# Editing a minibinder against a DUF2750 domain-containing protein

The surface this binder covered was strongly acidic. Loops rich in aspartate and glutamate lay beside a small hydrophobic patch, formed by a tyrosine, a phenylalanine and the target's last helix. The target was a DUF2750 domain-containing protein from the FCB group of bacteria, and the binder was a 94-residue helical miniprotein.

Target sequence: MFKNHIDIRLKHEKFIKKVCETNIVYGLESEDGFATSSSNDLEDEDGEPIGIICFWSEKALANSCVKNNWEEYKPTEINLAEFIENWCIGIDNDGLLIGTNFDQNMFGHEVEGYELILELIDELKKNKKELEFQKFENLADLETQIKEVLE

Starting binder: GSDAVRAAALKKLMKLFERQVKKFAADEDADAEDFRRFRRRLKRLARREAFKYGADLPEVAKLVKAARPLFRELLAELAKEKGGLSAEEFLAEE

Predicted structure:
């Protein structure tokens, strides 16, 4: 229990560092959309587990989950700017969570989309990287707008 | 956003908050961690519902901020019903 939380956090930290280095996020896509799972920890307002959409920092990690119910899914590359402004915002607005670097047993970190954006911005600042967005002027503009929603 | 749209959003949020508070109040075994999860769930609910009415993030932020006083009022009433929990513990989310 305690040790598992440390391992999950380390995998999440690897997700943050790697995607900010490569600008690539991997999802699992099929004809019916992206693969979803259910939260192990959190419930929605009706008492049902909150839905999770999962993403990986490396293609091999995503491929390790392509089995059983997800055997028809394929890894799909998503550019980091698109991941932030379209996926993270959209998932949070839909009341869903993001899973990062889940292993083949579907064990991984669960995070809110807006919170993940703030973590990614902090890492990008450390790397002195900027991103080009369609809906925001820059990272600072995005950060300000996200924080205004979360206050 | 017009005033009528904002009023409709706030009315919907109030009903949803009241339902959630009533459900949480019924859980006599809830502990401090359950309360923290409950507050976080209400915040997520507020954002999700505000997004249905706001055209962009600034408008969503305005709606969430407008709902905050209603949120605080309901939490204060919950504190009275739970007994032993102070209004300060319920409102210390900030």
């Amino acid at each position: 229990m305690f040790k598992n939380h440390i391992d999950i956090r380390l995998k999440h930290e690897k997700f943050i560092k790697k995607v900010c280095e490569t600008n690539i996020v991997y999802g699992l896509e099929s004809e019916d959309g992206f693969a979803t799972s259910s939260s192990n920890d959190l419930e929605d307002e009706d008492g049902e587990p909150i839905g999770i959409i999962c993403f990986w920092s490396e293609k091999a990690l995503a491929n390790s989950c392509v089995k059983n119910n997800w055997e028809e899914y394929k890894p799909t590359e998503i550019n980091l700017a698109e991941f932030i402004e379209n996926w993270c915002i959209g998932i949070d607005n839909d009341g869903l969570l993001i899973g990062t670097n889940f292993d083949q047993n579907m064990f991984g970190h669960e995070v809110e989309g807006y919170e993940l954006i703030l973590e990614l911005i902090d890492e990008l600042k450390k790397n002195k990287k900027e991103l080009e967005f369609q809906k925001f002027e820059n990272l600072a503009d995005l950060e300000t707008q996200i924080k205004e929603v979360l206050e | 956003g017009s005033d009528a749209v904002r009023a409709a959003a706030l009315k919907k949020l109030m009903k949803l908050f009241e339902r959630q508070v009533k459900k949480f109040a019924a859980d006599e075994d809830a502990d401090a961690e359950d309360f923290r999860r409950f507050r976080r769930r209400l915040k997520r609910l507020a954002r999700r519902e505000a997004f249905k009415y706001g055209a962009d993030l600034p408008e969503v932020a305005k709606l969430v901020k407008a709902a905050r006083p209603l949120f605080r009022e309901l939490l204060a009433e919950l504190a009275k019903e739970k007994g032993g929990l102070s209004a300060e513990e319920f409102l210390a989310e900030e």

All structures and outcomes here came from computation, and none was measured in an experiment.

At the start, the binder's helix 1 reached target E45 and D46, helix 2 laid arginines along the acidic surface, and helix 3 covered the hydrophobic patch. Each variant was built on the best design so far and compared with it.

## R44→H

Binder R44, in helix 2, lay against target E112 and formed a salt bridge with it. With histidine there, predicted affinity fell sharply, and the complex could not be modelled reliably. Histidine is shorter and mostly neutral, so it probably could not replace the charge pair.

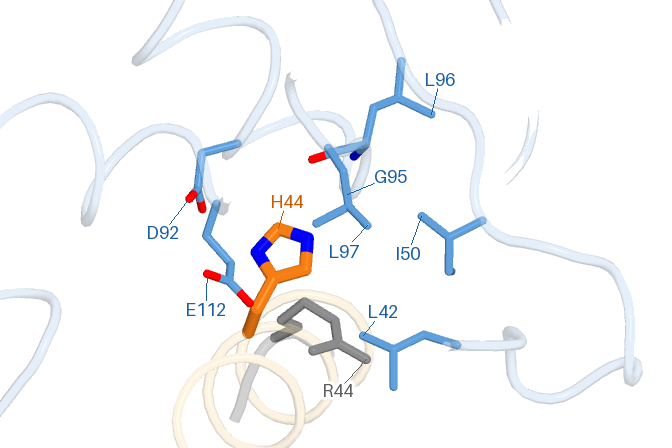
R44→H near target D92 and E112, with the old side chain gray, the new one orange and target residues blue. These views use one predicted model apiece and draw its polar contacts as dashes; some don't hold up in repeat predictions, and the text doesn't count them.

## V64→T

In helix 3, binder V64 only grazed target V149. The threonine variant ranked about the same and was not kept. It brushed target E148 and V149, while binder K23 lost its hydrogen bond to the target's E45 backbone. This marginal position seemed to tolerate a hydroxyl group.

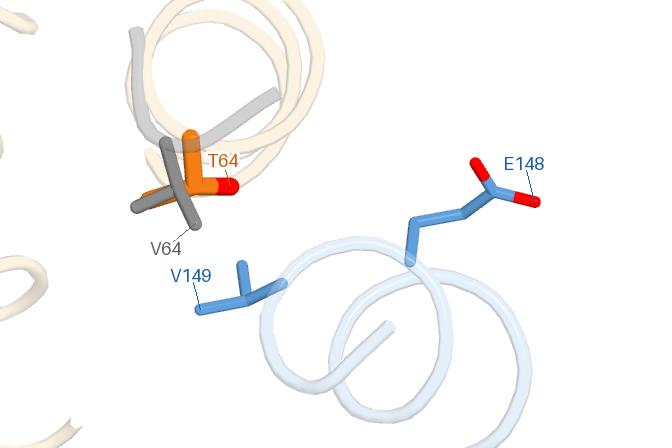
V64→T beside target E148 and V149.

## Q20→L

Binder Q20, in helix 1, rested on target E45 and hydrogen-bonded to its backbone. Leucine brought a large decrease in predicted affinity and left the binder's placement uncertain. Its side chain cannot form hydrogen bonds and was probably a poor match for this polar loop.

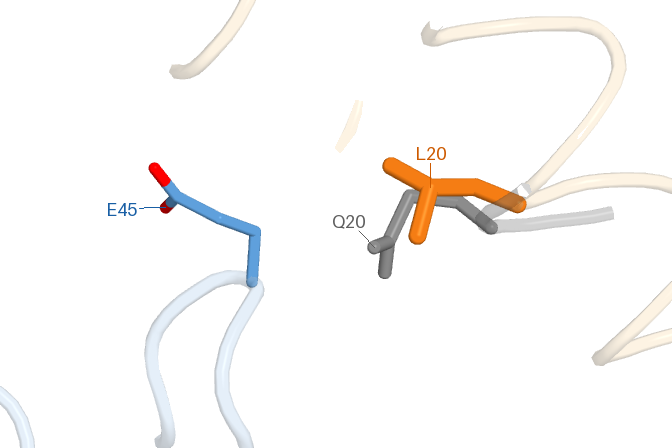
Q20→L beside target E45.

## R68→L

From helix 3, binder R68 touched the target's last residue, E151, and hydrogen-bonded to its backbone. The leucine variant ranked far worse, with no dependable binding arrangement. The acidic end of the target likely suited a long, positive hydrogen-bond donor better than a hydrocarbon.

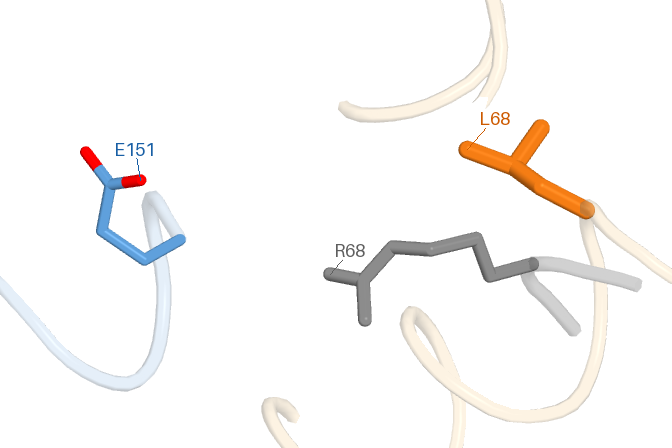
R68→L beside target E151.

## R48→K

Binder R48, in helix 2, made a salt bridge with target E45 and leaned on D94 and G95. Predicted affinity rose with lysine, making this the best design so far. K48 kept the bridge and the D94 contact, but the G95 contact went, as did binder K65's bridge to target E151. The slimmer cation may have fitted more easily, though the contacts did not explain the gain.

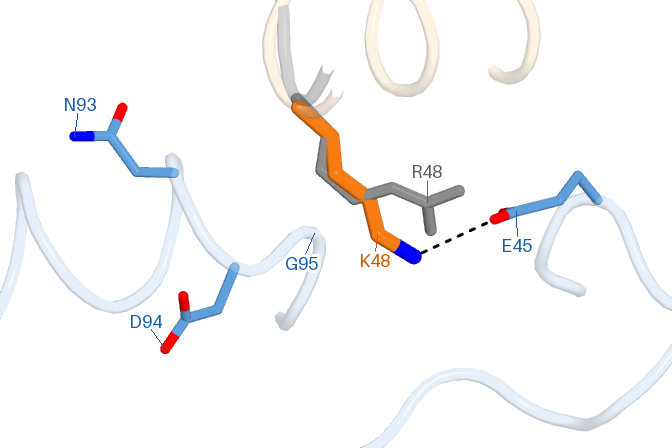
R48→K among target E45, N93, D94 and G95.

## F51→A

The ring of binder F51, also in helix 2, sat against target N93. Trimming it to alanine increased predicted affinity, and the edit was carried forward. A51 still touched N93. Binder K48 now reached target G95, while binder R41 lost its contact with target D44. A bulky ring may have been unhelpful against this polar spot.

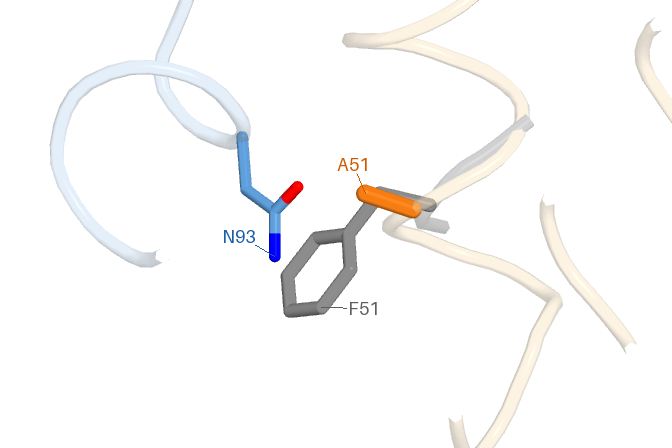
F51→A beside target N93.

## R47→L

Binder R47, in helix 2, formed salt bridges with target D92 and E112 and lay against Y114, V149 and L150. Predicted affinity fell steeply with leucine, and no trustworthy complex emerged. Arginine offers both a hydrocarbon stem and a charged tip, and this border between hydrophobic and acidic surfaces probably needed both.

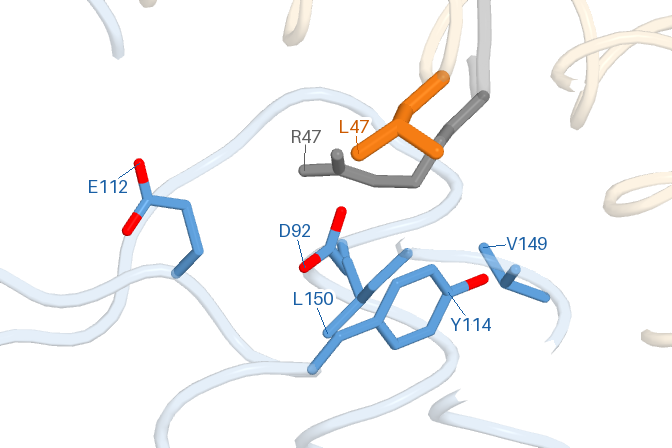
R47→L with target D92, E112, Y114, V149 and L150.

## L57→H

In helix 3, binder L57 nestled among target I89, F136, Q145, I146 and V149. The histidine variant ranked much worse and could not be placed with confidence. A flat, polar ring likely fitted this largely hydrophobic hollow poorly.

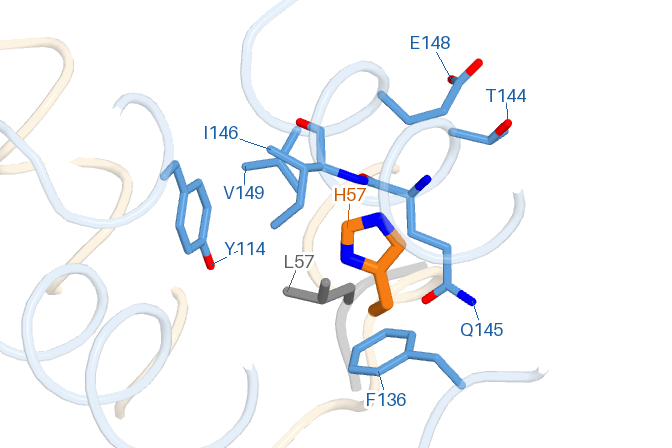
L57→H, overlaid on the earlier design's pose, near target Y114, F136, I146 and V149.

## R40→M/A61→L

Binder R40, in helix 2, formed salt bridges with target E112 and E115, while binder A61, in helix 3, sat against target E148 and V149. Together the edits caused a large fall in predicted affinity and left the binding mode unresolved. Lost charge at 40, crowding at 61, or both could have been responsible.

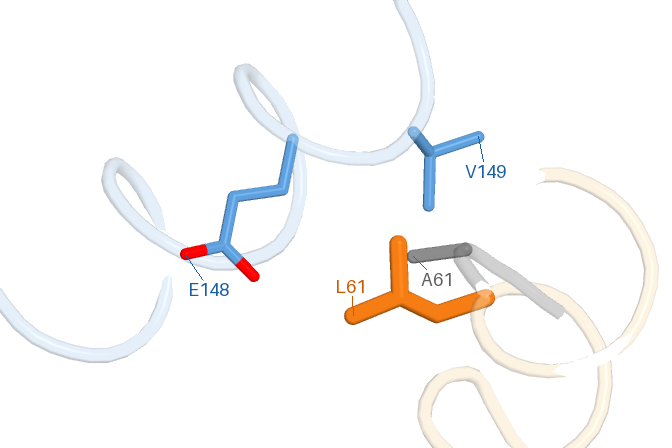
A61→L beside target E148 and V149.

## R37→L

Binder R37, in helix 2, paired with target D41 through a salt bridge. Leucine left predicted affinity essentially unchanged, so arginine stayed. L37 made only glancing contact with target L42, which suggested that the bridge had contributed little.

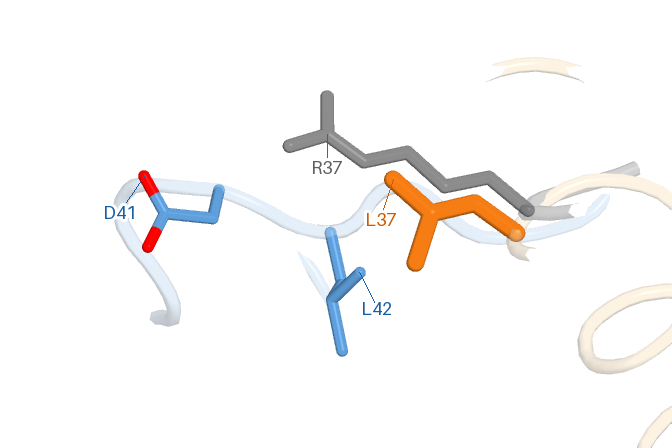
R37→L near target D41 and L42.

## R41→M/V60→M

Binder R41, in helix 2, now only skimmed target E43, D44 and E45, and binder V60, in helix 3, touched target V149. The double methionine variant ranked better and became the best design so far.

M41 settled against target E45, and M60 reached target Y114 as well as V149. Binder L57 also gained contact with Y114, while binder K48 and K65 stopped resting on target G95 and E148, respectively. The flexible methionines may have filled the interface more fully, but neither was tested alone.

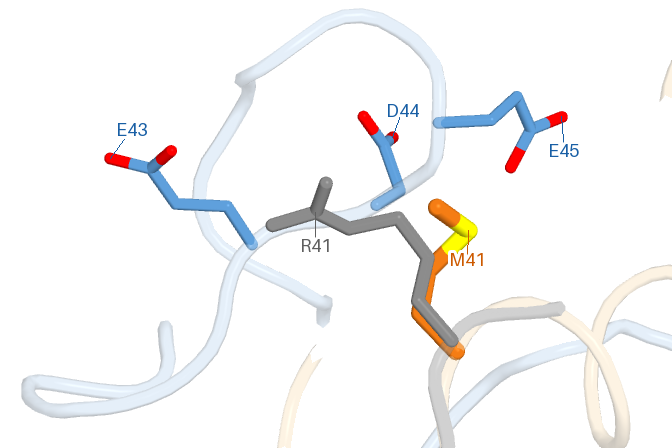
R41→M beside target E43, D44 and E45.

## R37→E/R44→Q/R47→Q

All three of these binder arginines in helix 2 made salt bridges: R37 to target D41, R44 to E112, and R47 to D92 and E112. Predicted affinity decreased greatly, and the model found no reliable fit. Removing three positive charges and adding a negative one probably clashed with the acidic surface. The result agreed with the single edits at 44 and 47, though it could not separate the three effects.

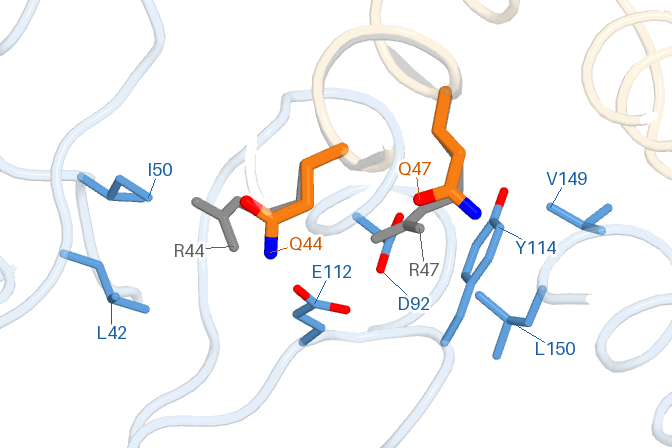
R44→Q and R47→Q, overlaid on the earlier design's pose, near target D92, E112 and Y114.

## V64→A

Binder V64 still had only a faint contact with target V149. Alanine ranked about level and was not adopted. A64 sat more firmly against V149, and contacts shifted elsewhere. Binder R44 and R68 gained polar links to target E43 and E148, respectively, while binder Q20, R47 and L57 each lost an interaction. These changes may have offset one another.

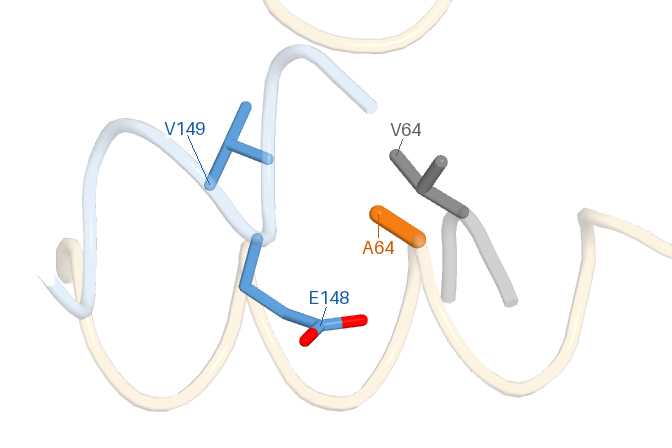
V64→A beside target E148 and V149.

## R37→Q/L57→K

Binder R37 engaged target D41 and L42, while binder L57 was surrounded by target Y114, F136, Q145, I146 and V149. This pair ranked far worse, with the binder's position in doubt. Burying a lysine in the hydrophobic hollow was the likelier cause, since position 37 had tolerated losing its charge, but neither edit was isolated.

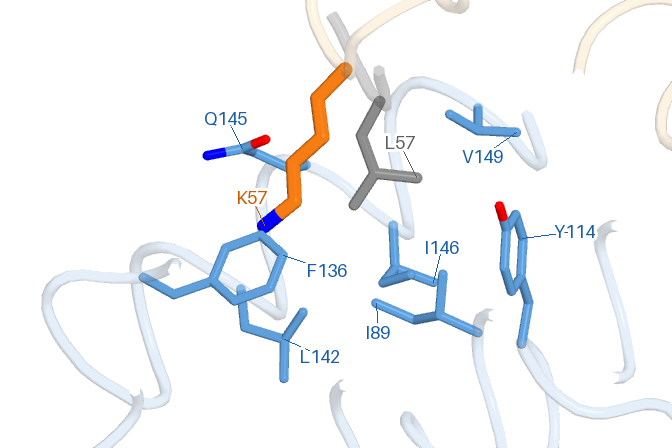
L57→K, overlaid on the earlier design's pose, near target Y114, F136, I146 and V149.

## A4→E/A55→F/L70→K

None of these binder residues touched the target consistently: A4 in helix 1, A55 in a loop, or L70 in helix 3. Predicted affinity increased, and all three edits were carried forward. The new side chains made no steady target contact either, and binder R37 and K65 lost their salt bridges to target D41 and E148. The contacts did not account for the improvement, which may have arisen within the binder itself.

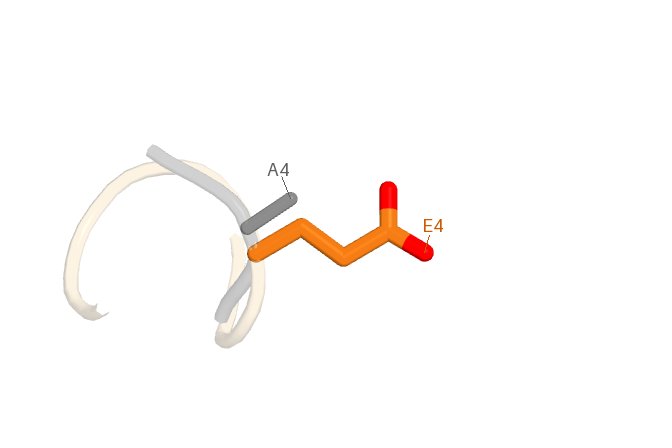
A4→E, with no target residue close enough to draw.

## L57→T

Binder L57 still contacted target Y114, F136, Q145, I146 and V149. Threonine sent predicted affinity far down and gave no convincing complex. Smaller and more polar, it probably left the hollow underfilled. Like histidine and lysine, it lacked leucine's combination of bulk and a wholly nonpolar side chain.

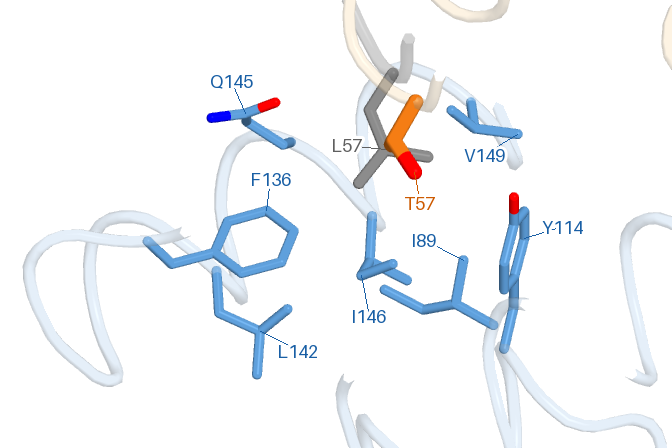
L57→T among target I89, Y114, F136, I146 and V149.

## The final design

The best design overall carried A4→E/R41→M/R48→K/F51→A/A55→F/V60→M/L70→K. It ranked far better than the starting binder, and its interface was predicted with confidence.

Final binder: GSDEVRAAALKKLMKLFERQVKKFAADEDADAEDFRRFRRMLKRLARKEAAKYGFDLPEMAKLVKAARPKFRELLAELAKEKGGLSAEEFLAEE

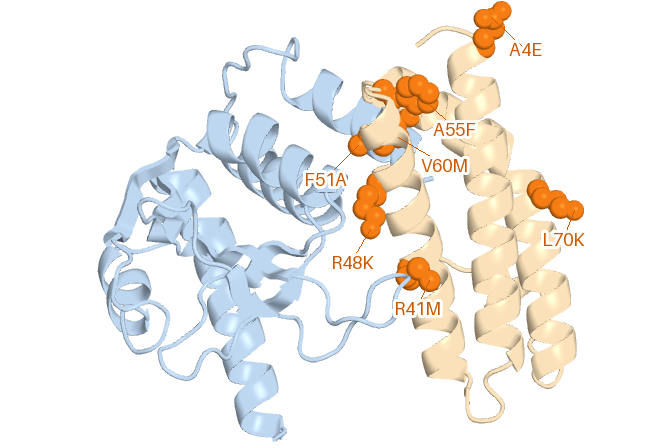
The final complex, with the target pale blue, the binder pale orange and side chains that differ from the start shown as orange spheres.

## What this target wants from a binder

The predictions favored arginine at binder positions 44 and 47, facing target E112 and D92, and leucine at 57, in the hollow by target F136, I146 and V149. At the edges, they favored the hydrogen-bond donors Q20 and R68, which reached the target's backbone at E45 and E151.

Nearby on the binder, lysine was preferred to arginine at 48 and alanine to phenylalanine at 51. Methionines at 41 and 60 were favored as a pair, while positions 37 and 64 tolerated the single edits tried.

The models argued against removing the charge at 44 or 47, putting polar side chains at 57, placing leucine at 20 or 68, and combining methionine at 40 with leucine at 61.